Biochemist: The target is an acyl-CoA thioesterase from Steroidobacter: MSDTAPTNPTSEGVVTYVGVVHGVDCDLMGHLNTARYAAMYDSATWSMLNKLGFRWRADAPLGWVDVRNVIEYEREVPVDSAVRIVTRVKRVGEKSMTLLHELQTGDPWQRNSTFEAVLVQFDNVRRCSTRIPDEHRAEISKYL

The starting design is a 68-residue minibinder: YLRELQSQLPGGGSFDEKRRRLQEQYDRMEREGASPKEMRIARRFLEAAREMLDEHEEAERRREERRQ

A model of the two together, with the target as the first chain:
């Protein structure tokens, strides 16, 4: 049905997480559990933010806030799998950006799951969303 | 074994130190007789980890050039 999606899952984006699925990461069926998917995707999101130059600091005037997260689980990830996540920018708006993450296993790498994260630029002093500054937009646009 | 290998990737240290620790742990697994299955998983993990480290190192280099 959607085998020709423009976001090719195999070679696009940057690698933002690499790991191995251990027994403690799995449900009773021996497959990666949903809490661990979320944790791995959160790590990938922070890695991507760091790559974009948005270092986390407790006193930073601007930050990013998750406003919508959608994880699709397409193929089970068995225990003892090597996994990676690749990340790209799917879209950038006036105040928001959308990251698209893809969790992969196997040889060659094949998609097991996707994660769409919508993040909003946040003014930590005024406690509200704000327009993405032009220099931030320029960095984000490099990964479209 | 695999858990210990994975633990070498996060944390501090230069990109070269991370590459060295990863290779040292992989070599130890092989020397200590890790199973063929474990070695295949380790090899796959190491390939991906090296790609990630290379990409992150390049991103840091470009960022430094931009600041100059």
């Amino acid at each position: 049905m959607s085998d020709t999606a423009p976001t090719n899952p195999t070679s696009e984006g940057v690698v933002t997480y690499v790991g191995v699925v251990h027994g403690v990461d799995c449900d009773l069926m021996g497959h990666l559990n949903t809490a661990r998917y979320a944790a791995m995707y959160d790590s990938a999101t922070w890695s991507m933010l760091n790559k974009l130059g948005f270092r986390w600091r407790a006193d930073a005037p601007l930050g990013w806030v998750d406003v919508r997260n959608v994880i699709e689980y397409e193929r089970e990830v068995p225990v003892d799998s090597a996994v990676r996540i690749v990340t790209r920018v799917k879209r950038v708006g006036e105040k928001s950006m959308t990251l698209l993450h893809e969790l992969q296993t196997g040889d060659p790498w094949q998609r097991n799951s996707t994660f769409e994260a919508v993040l909003v630029q946040f003014d930590n002093v005024r406690r509200c969303s704000t327009r993405i500054p032009d220099e931030h937009r320029a960095e984000i646009s490099k990964y479209l | 074994y695999l858990r210990e290998l994975q633990s070498q990737l996060p944390g501090g240290g230069s990109f070269d130190e991370k590459r060295r620790r990863l290779q040292e742990q992989y070599d130890r697994m092989e020397r200590e007789g890790a199973s063929p299955k474990e070695m295949r998983i380790a090899r796959r993990f190491l390939e991906a980890a090296r790609e990630m480290l290379d990409e992150h190192e390049e991103a840091e280099r470009r960022r430094e050039e931009r600041r100059q």

How does it sit?

Structural biologist: All structures here are modeled, so every effect on binding is a prediction. The binder's third helix lays I41, F45, A48 and M52 along a largely hydrophobic target strand, V14 to V20. Its later residues reach the target's K51 and E139, while the first helix meets H22.

Biochemist: The first candidate has Q6S, R44K and A48Y. Q6 hydrogen-bonds to the target's V20 backbone and H22, R44 pairs with D107, and A48 rests against V18 and W109. How does recognition change?

Structural biologist: Predicted recognition worsens greatly, and no reliable pose emerges. Tyrosine may be too bulky for the alanine's space, but the three effects can't be separated.

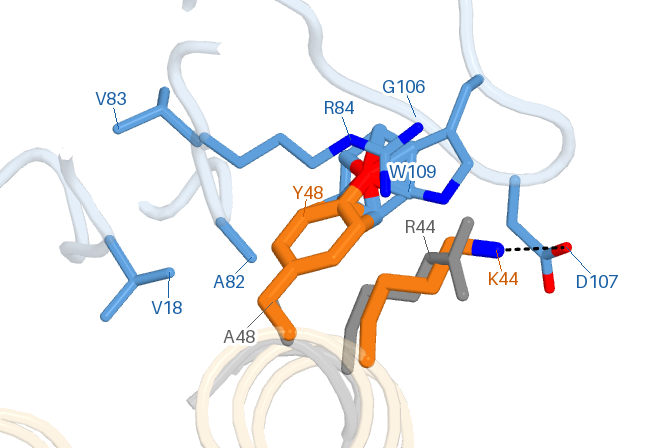
A48Y and R44K near V18, D107 and W109, with old side chains gray, new ones orange and target residues blue. Throughout, dashed lines are the polar contacts of just the one model drawn; the text goes by what most predictions agree on, which may be fewer bonds.

Biochemist: L9, in the first helix, only grazes the target's V18. Is binding gained or reduced with L9I?

Structural biologist: Reduced, in the prediction. Isoleucine grazes V18 too, so contacts don't explain it. Its branching near the backbone may suit the helix less.

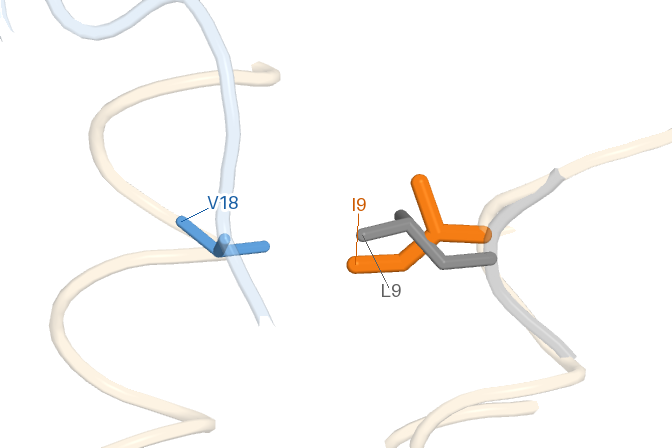
L9I beside the target's V18.

Biochemist: Next come R3Y, Q6E and Q68N. R3 lies against the target's H22, Q6 meets G19, V20 and H22, and Q68 has no lasting contact. How do they look for binding?

Structural biologist: Promising: modeled binding improves, and this becomes the incumbent. Y3 lies against H22, while E6 keeps both hydrogen bonds and packs against V20 and H22. N68 stays free. An aromatic ring and a carboxylate plausibly suit histidine, though no single mutation can claim the gain.

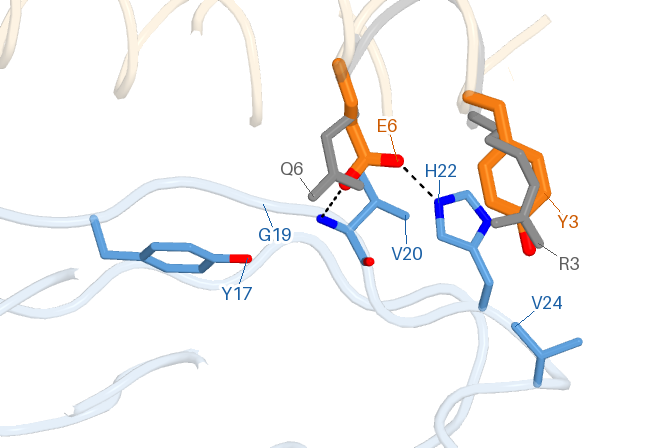
Q6E and R3Y near the target's G19, V20 and H22.

Biochemist: F45 covers the target's V18 to V20, M52 covers V15 to V18, and R66 pairs with E139. Which way does binding move with F45Q, M52R and R66Y?

Structural biologist: Sharply downward in the prediction, with no trustworthy pose. Putting polar and charged groups on the hydrophobic strand is the likeliest cause.

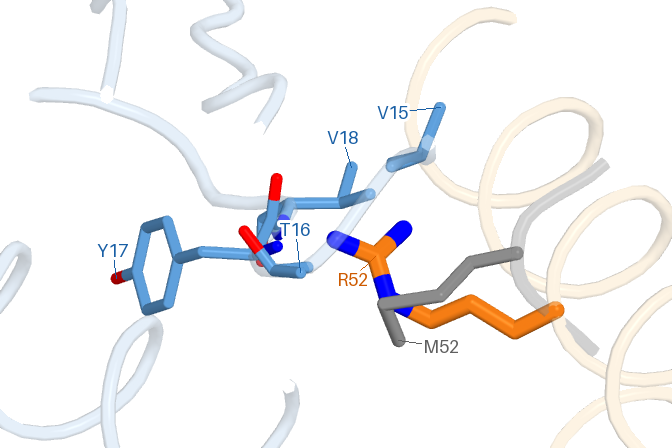
M52R near the target's V15 to V18, with the variant laid onto the earlier design's pose.

Biochemist: Back to L9 and its glancing contact with the target's V18. How does L9M alter recognition?

Structural biologist: Predicted recognition is essentially unchanged, so the incumbent stays. Methionine does pack against V18, but that extra contact apparently adds little.

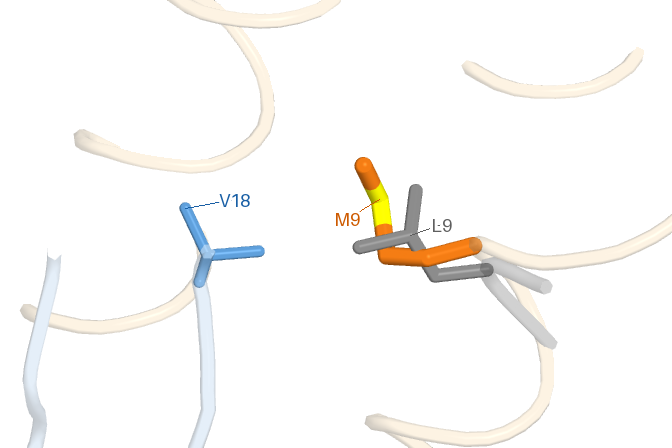
L9M beside the target's V18.

Biochemist: Now L9M comes with K37R and R63G. K37 pairs with the target's D80, and R63 hydrogen-bonds to the K51 backbone and lies against G53. Is binding gained or reduced?

Structural biologist: The models say reduced. M9 again reaches V18 and R37 keeps the D80 salt bridge, but G63 loses contact and R66 parts from E139. Since L9M alone is neutral, I suspect glycine, which removes a side chain and tends to loosen helices.

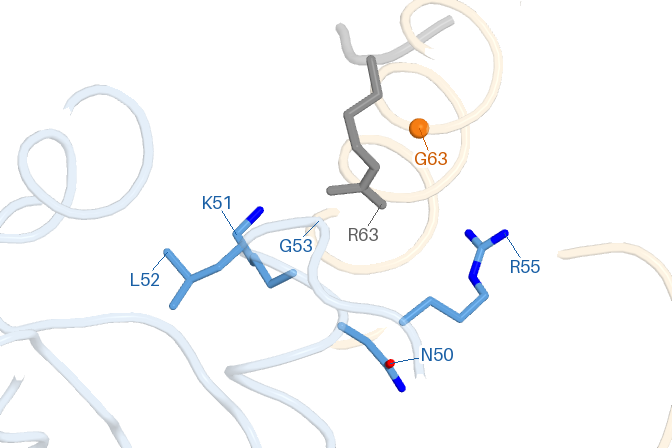
R63G near the target's K51, G53 and R55.

Biochemist: How do L9F, E60D and R66A look? L9 skims the target's V18, E60 pairs with R55, and R66 pairs with E139 near K142.

Structural biologist: Poor; predicted binding deteriorates. F9 packs against V18, D60 keeps its salt bridge and A66 loses touch. The pose shifts, bringing the binder's Q8 to Y17 and V18 while E6 leaves H22. The larger ring may displace the first helix.

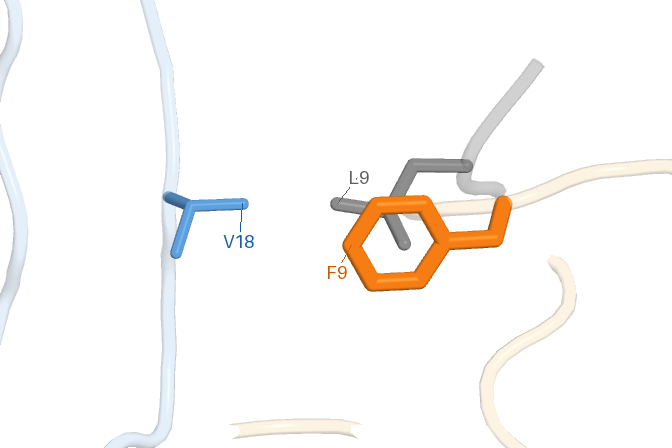
L9F beside the target's V18.

Biochemist: Which direction for F45W, A49G and E60Q? F45 covers the target's V18 to V20, A49 brushes V18, and E60 pairs with R55.

Structural biologist: Downward, as modeled. W45 covers the same residues and G49 still brushes V18, but Q60 loses the salt bridge and E6 again leaves H22. Lost charge, extra bulk or a looser helix could each contribute.

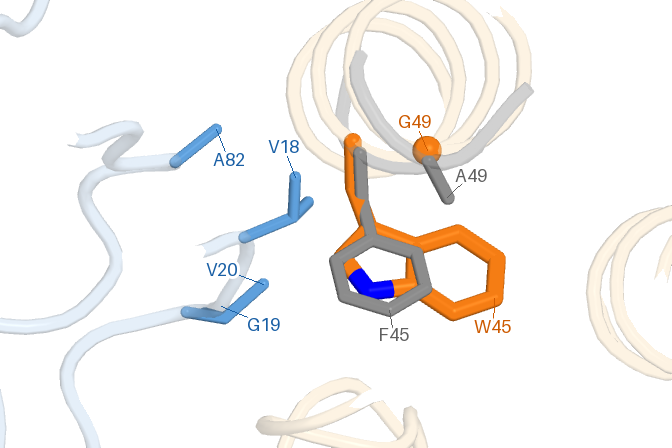
F45W and A49G near the target's V18, G19 and V20.

Biochemist: Take E24A, R44L and A49S. E24, in the second helix, makes no lasting target contact. R44 lies against the target's A82 and W109 and bonds to G106 and D107, while A49 brushes V18. What happens to recognition?

Structural biologist: Predicted recognition improves, and all three enter the incumbent. L44 gives up the polar bonds but still packs against A82, D107 and W109, while A24 and S49 contribute little contact. The binder's I41 gains A82, H56 hydrogen-bonds to N50, and F45 slips off V20. Leucine may better suit the hydrophobic patch, though its effect isn't isolated.

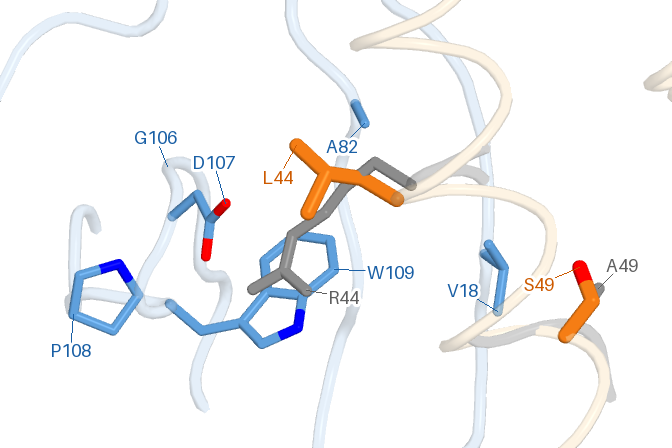
R44L and A49S near the target's V18, A82, D107 and W109.

Biochemist: F45 now covers the target's V18 and G19, H56 bonds to N50, and R62 has no stable partner. Is binding gained or reduced with F45N, H56T and R62Y?

Structural biologist: Greatly reduced, by prediction, and the binder finds no dependable placement. As with F45Q, a polar replacement may leave the strand poorly covered, but H56T could matter as much.

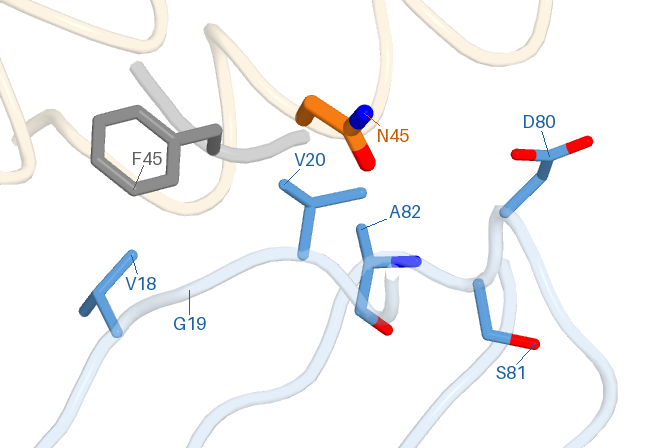
F45N near the target's V18, G19 and V20.

Biochemist: How does H56Q alone look, replacing the histidine that bonds to the target's N50?

Structural biologist: Very poor; modeled binding falls steeply. Q56 only skims the target's S47, and the binder's E55 and R63 lose their hydrogen bonds to the V15 and K51 backbones. Histidine may help seat this part of the helix.

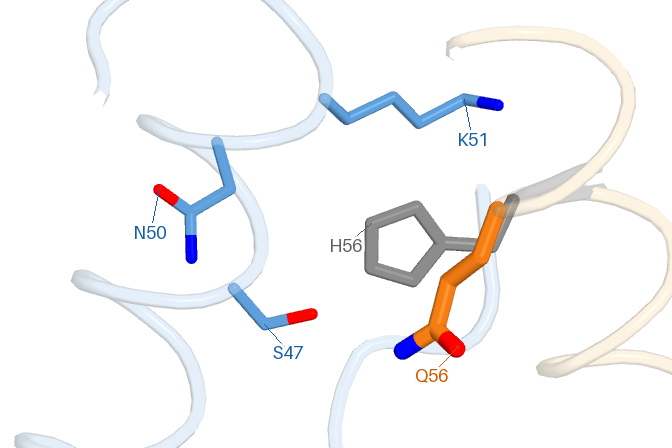
H56Q near the target's S47, N50 and K51.

Biochemist: Which direction for F45M, E51Q and R63K? F45 covers the target's V18 and G19, E51 touches V15 and pairs with R84, and R63 meets K51 and G53.

Structural biologist: Predicted binding goes down. M45 trades V18 for V20, Q51 keeps V15 but loses the salt bridge, and K63 bonds to the N50 backbone instead. The binder's A48 also leaves W109. These losses probably outweigh new packing by the first helix.

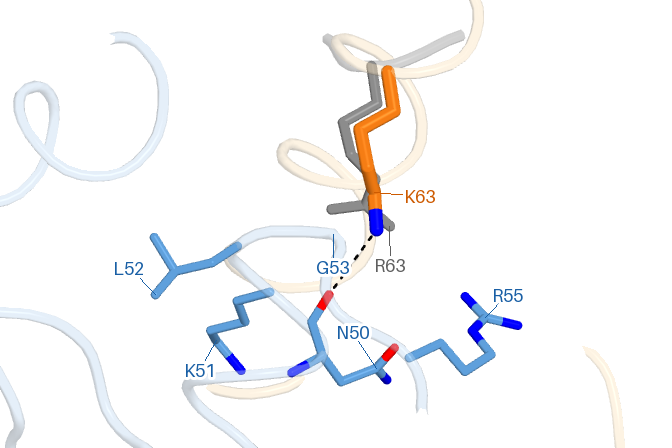
R63K near the target's N50, K51 and G53.

Biochemist: R66 pairs with the target's E139 but sits near the like-charged K142. How does R66E alter recognition?

Structural biologist: It improves in the models, making this the incumbent. E66 pairs with K142, and although it lies near E139, the binder's R63 now forms a salt bridge there. The reversal seems to give both target charges a partner.

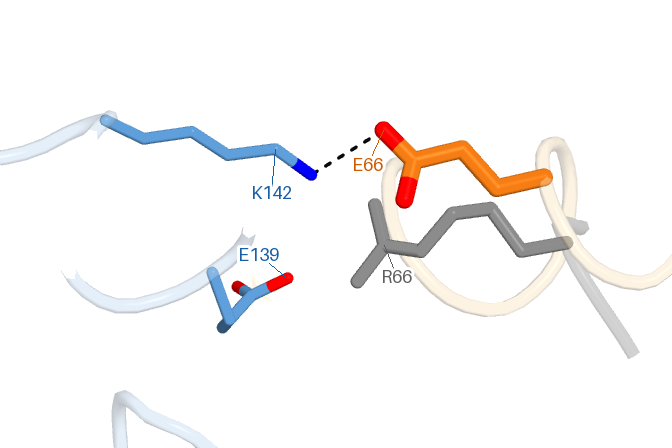
R66E near the target's E139 and K142.

Biochemist: Consider I41T, E55Q and H56Q. I41 packs against the target's V20, D80 and A82. E55 touches V14 and bonds to the V15 backbone, and H56 now only skims N50 and K51. Gained or reduced?

Structural biologist: Reduced, as predicted. T41 keeps V20 and A82 and bonds to the D80 backbone, Q55 adds hydrogen bonds to G13 and K51, and Q56 grazes K51. But the binder's K37, L44 and R63 each lose packing, which the new bonds apparently can't offset.

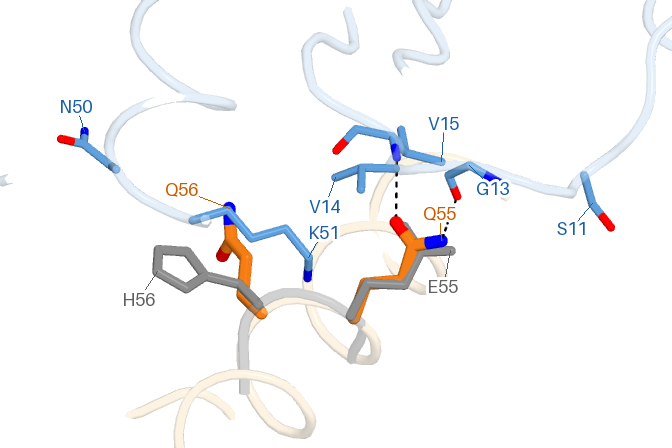
E55Q and H56Q near the target's G13, V15, N50 and K51.

Biochemist: How does I41T look alone, in isoleucine's place against the target's V20, D80 and A82?

Structural biologist: Very poor; computed binding drops heavily. T41 again bonds to the D80 backbone, but K37 loses its salt bridge to D80 and R63 its bridge to E139. The site probably needs isoleucine's hydrophobic bulk. The contacts don't clearly explain why the triple mutant suffers less.

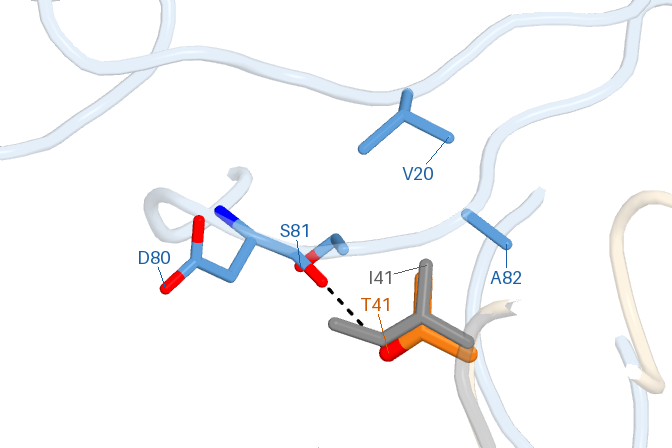
I41T near the target's V20, D80 and A82.

Biochemist: Which direction for L2F, G12P and E55Q? L2 brushes the target's V20 and H22, G12 sits in a loop with no lasting contact, and E55 meets V14 and V15.

Structural biologist: Downward, the models suggest. F2 engages V20 and H22, P12 stays free, and Q55 keeps its contacts and adds K51. However, E6 loses its hydrogen bonds to V20 and H22, perhaps crowded out by phenylalanine or moved by a stiffer loop.

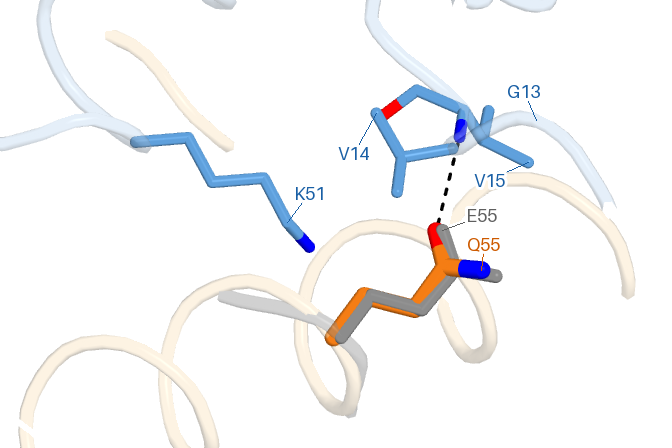
E55Q near the target's V14, V15 and K51.

Biochemist: Which design is best overall?

Structural biologist: The one carrying R3Y, Q6E, E24A, R44L, A49S, R66E and Q68N. It is predicted to bind far better than the start, with a confidently modeled interface: YLYELESQLPGGGSFDEKRRRLQAQYDRMEREGASPKEMRIARLFLEASREMLDEHEEAERRREEERN

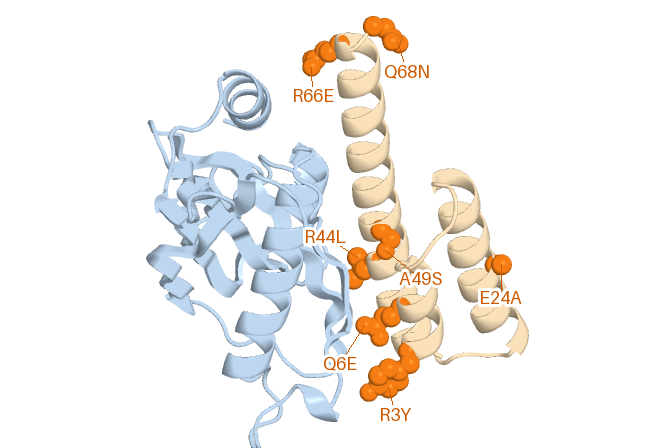
The final complex, with the target pale blue, the binder pale orange and side chains that differ from the start as orange spheres.

Biochemist: So what does this target want from a binder?

Structural biologist: The predictions favor a hydrophobic helical face along the target's V14 to V20 strand and adjoining A82 and W109: I41, L44, F45, a small A48 and M52. They favor binder Y3 and E6 at the target's H22, E55 at the V15 backbone, and histidine at position 56. Around that core they favor complementary charges, with binder K37, E51, E60, R63 and E66 meeting the target's D80, R84, R55, E139 and K142, respectively.

They argue against threonine at 41, glutamine at 56 and isoleucine at 9. Less certainly, since these come in combinations, they disfavor polar residues at 45 and 52, bulk at 48, glycine in the third helix, and anything that pulls E6 from H22.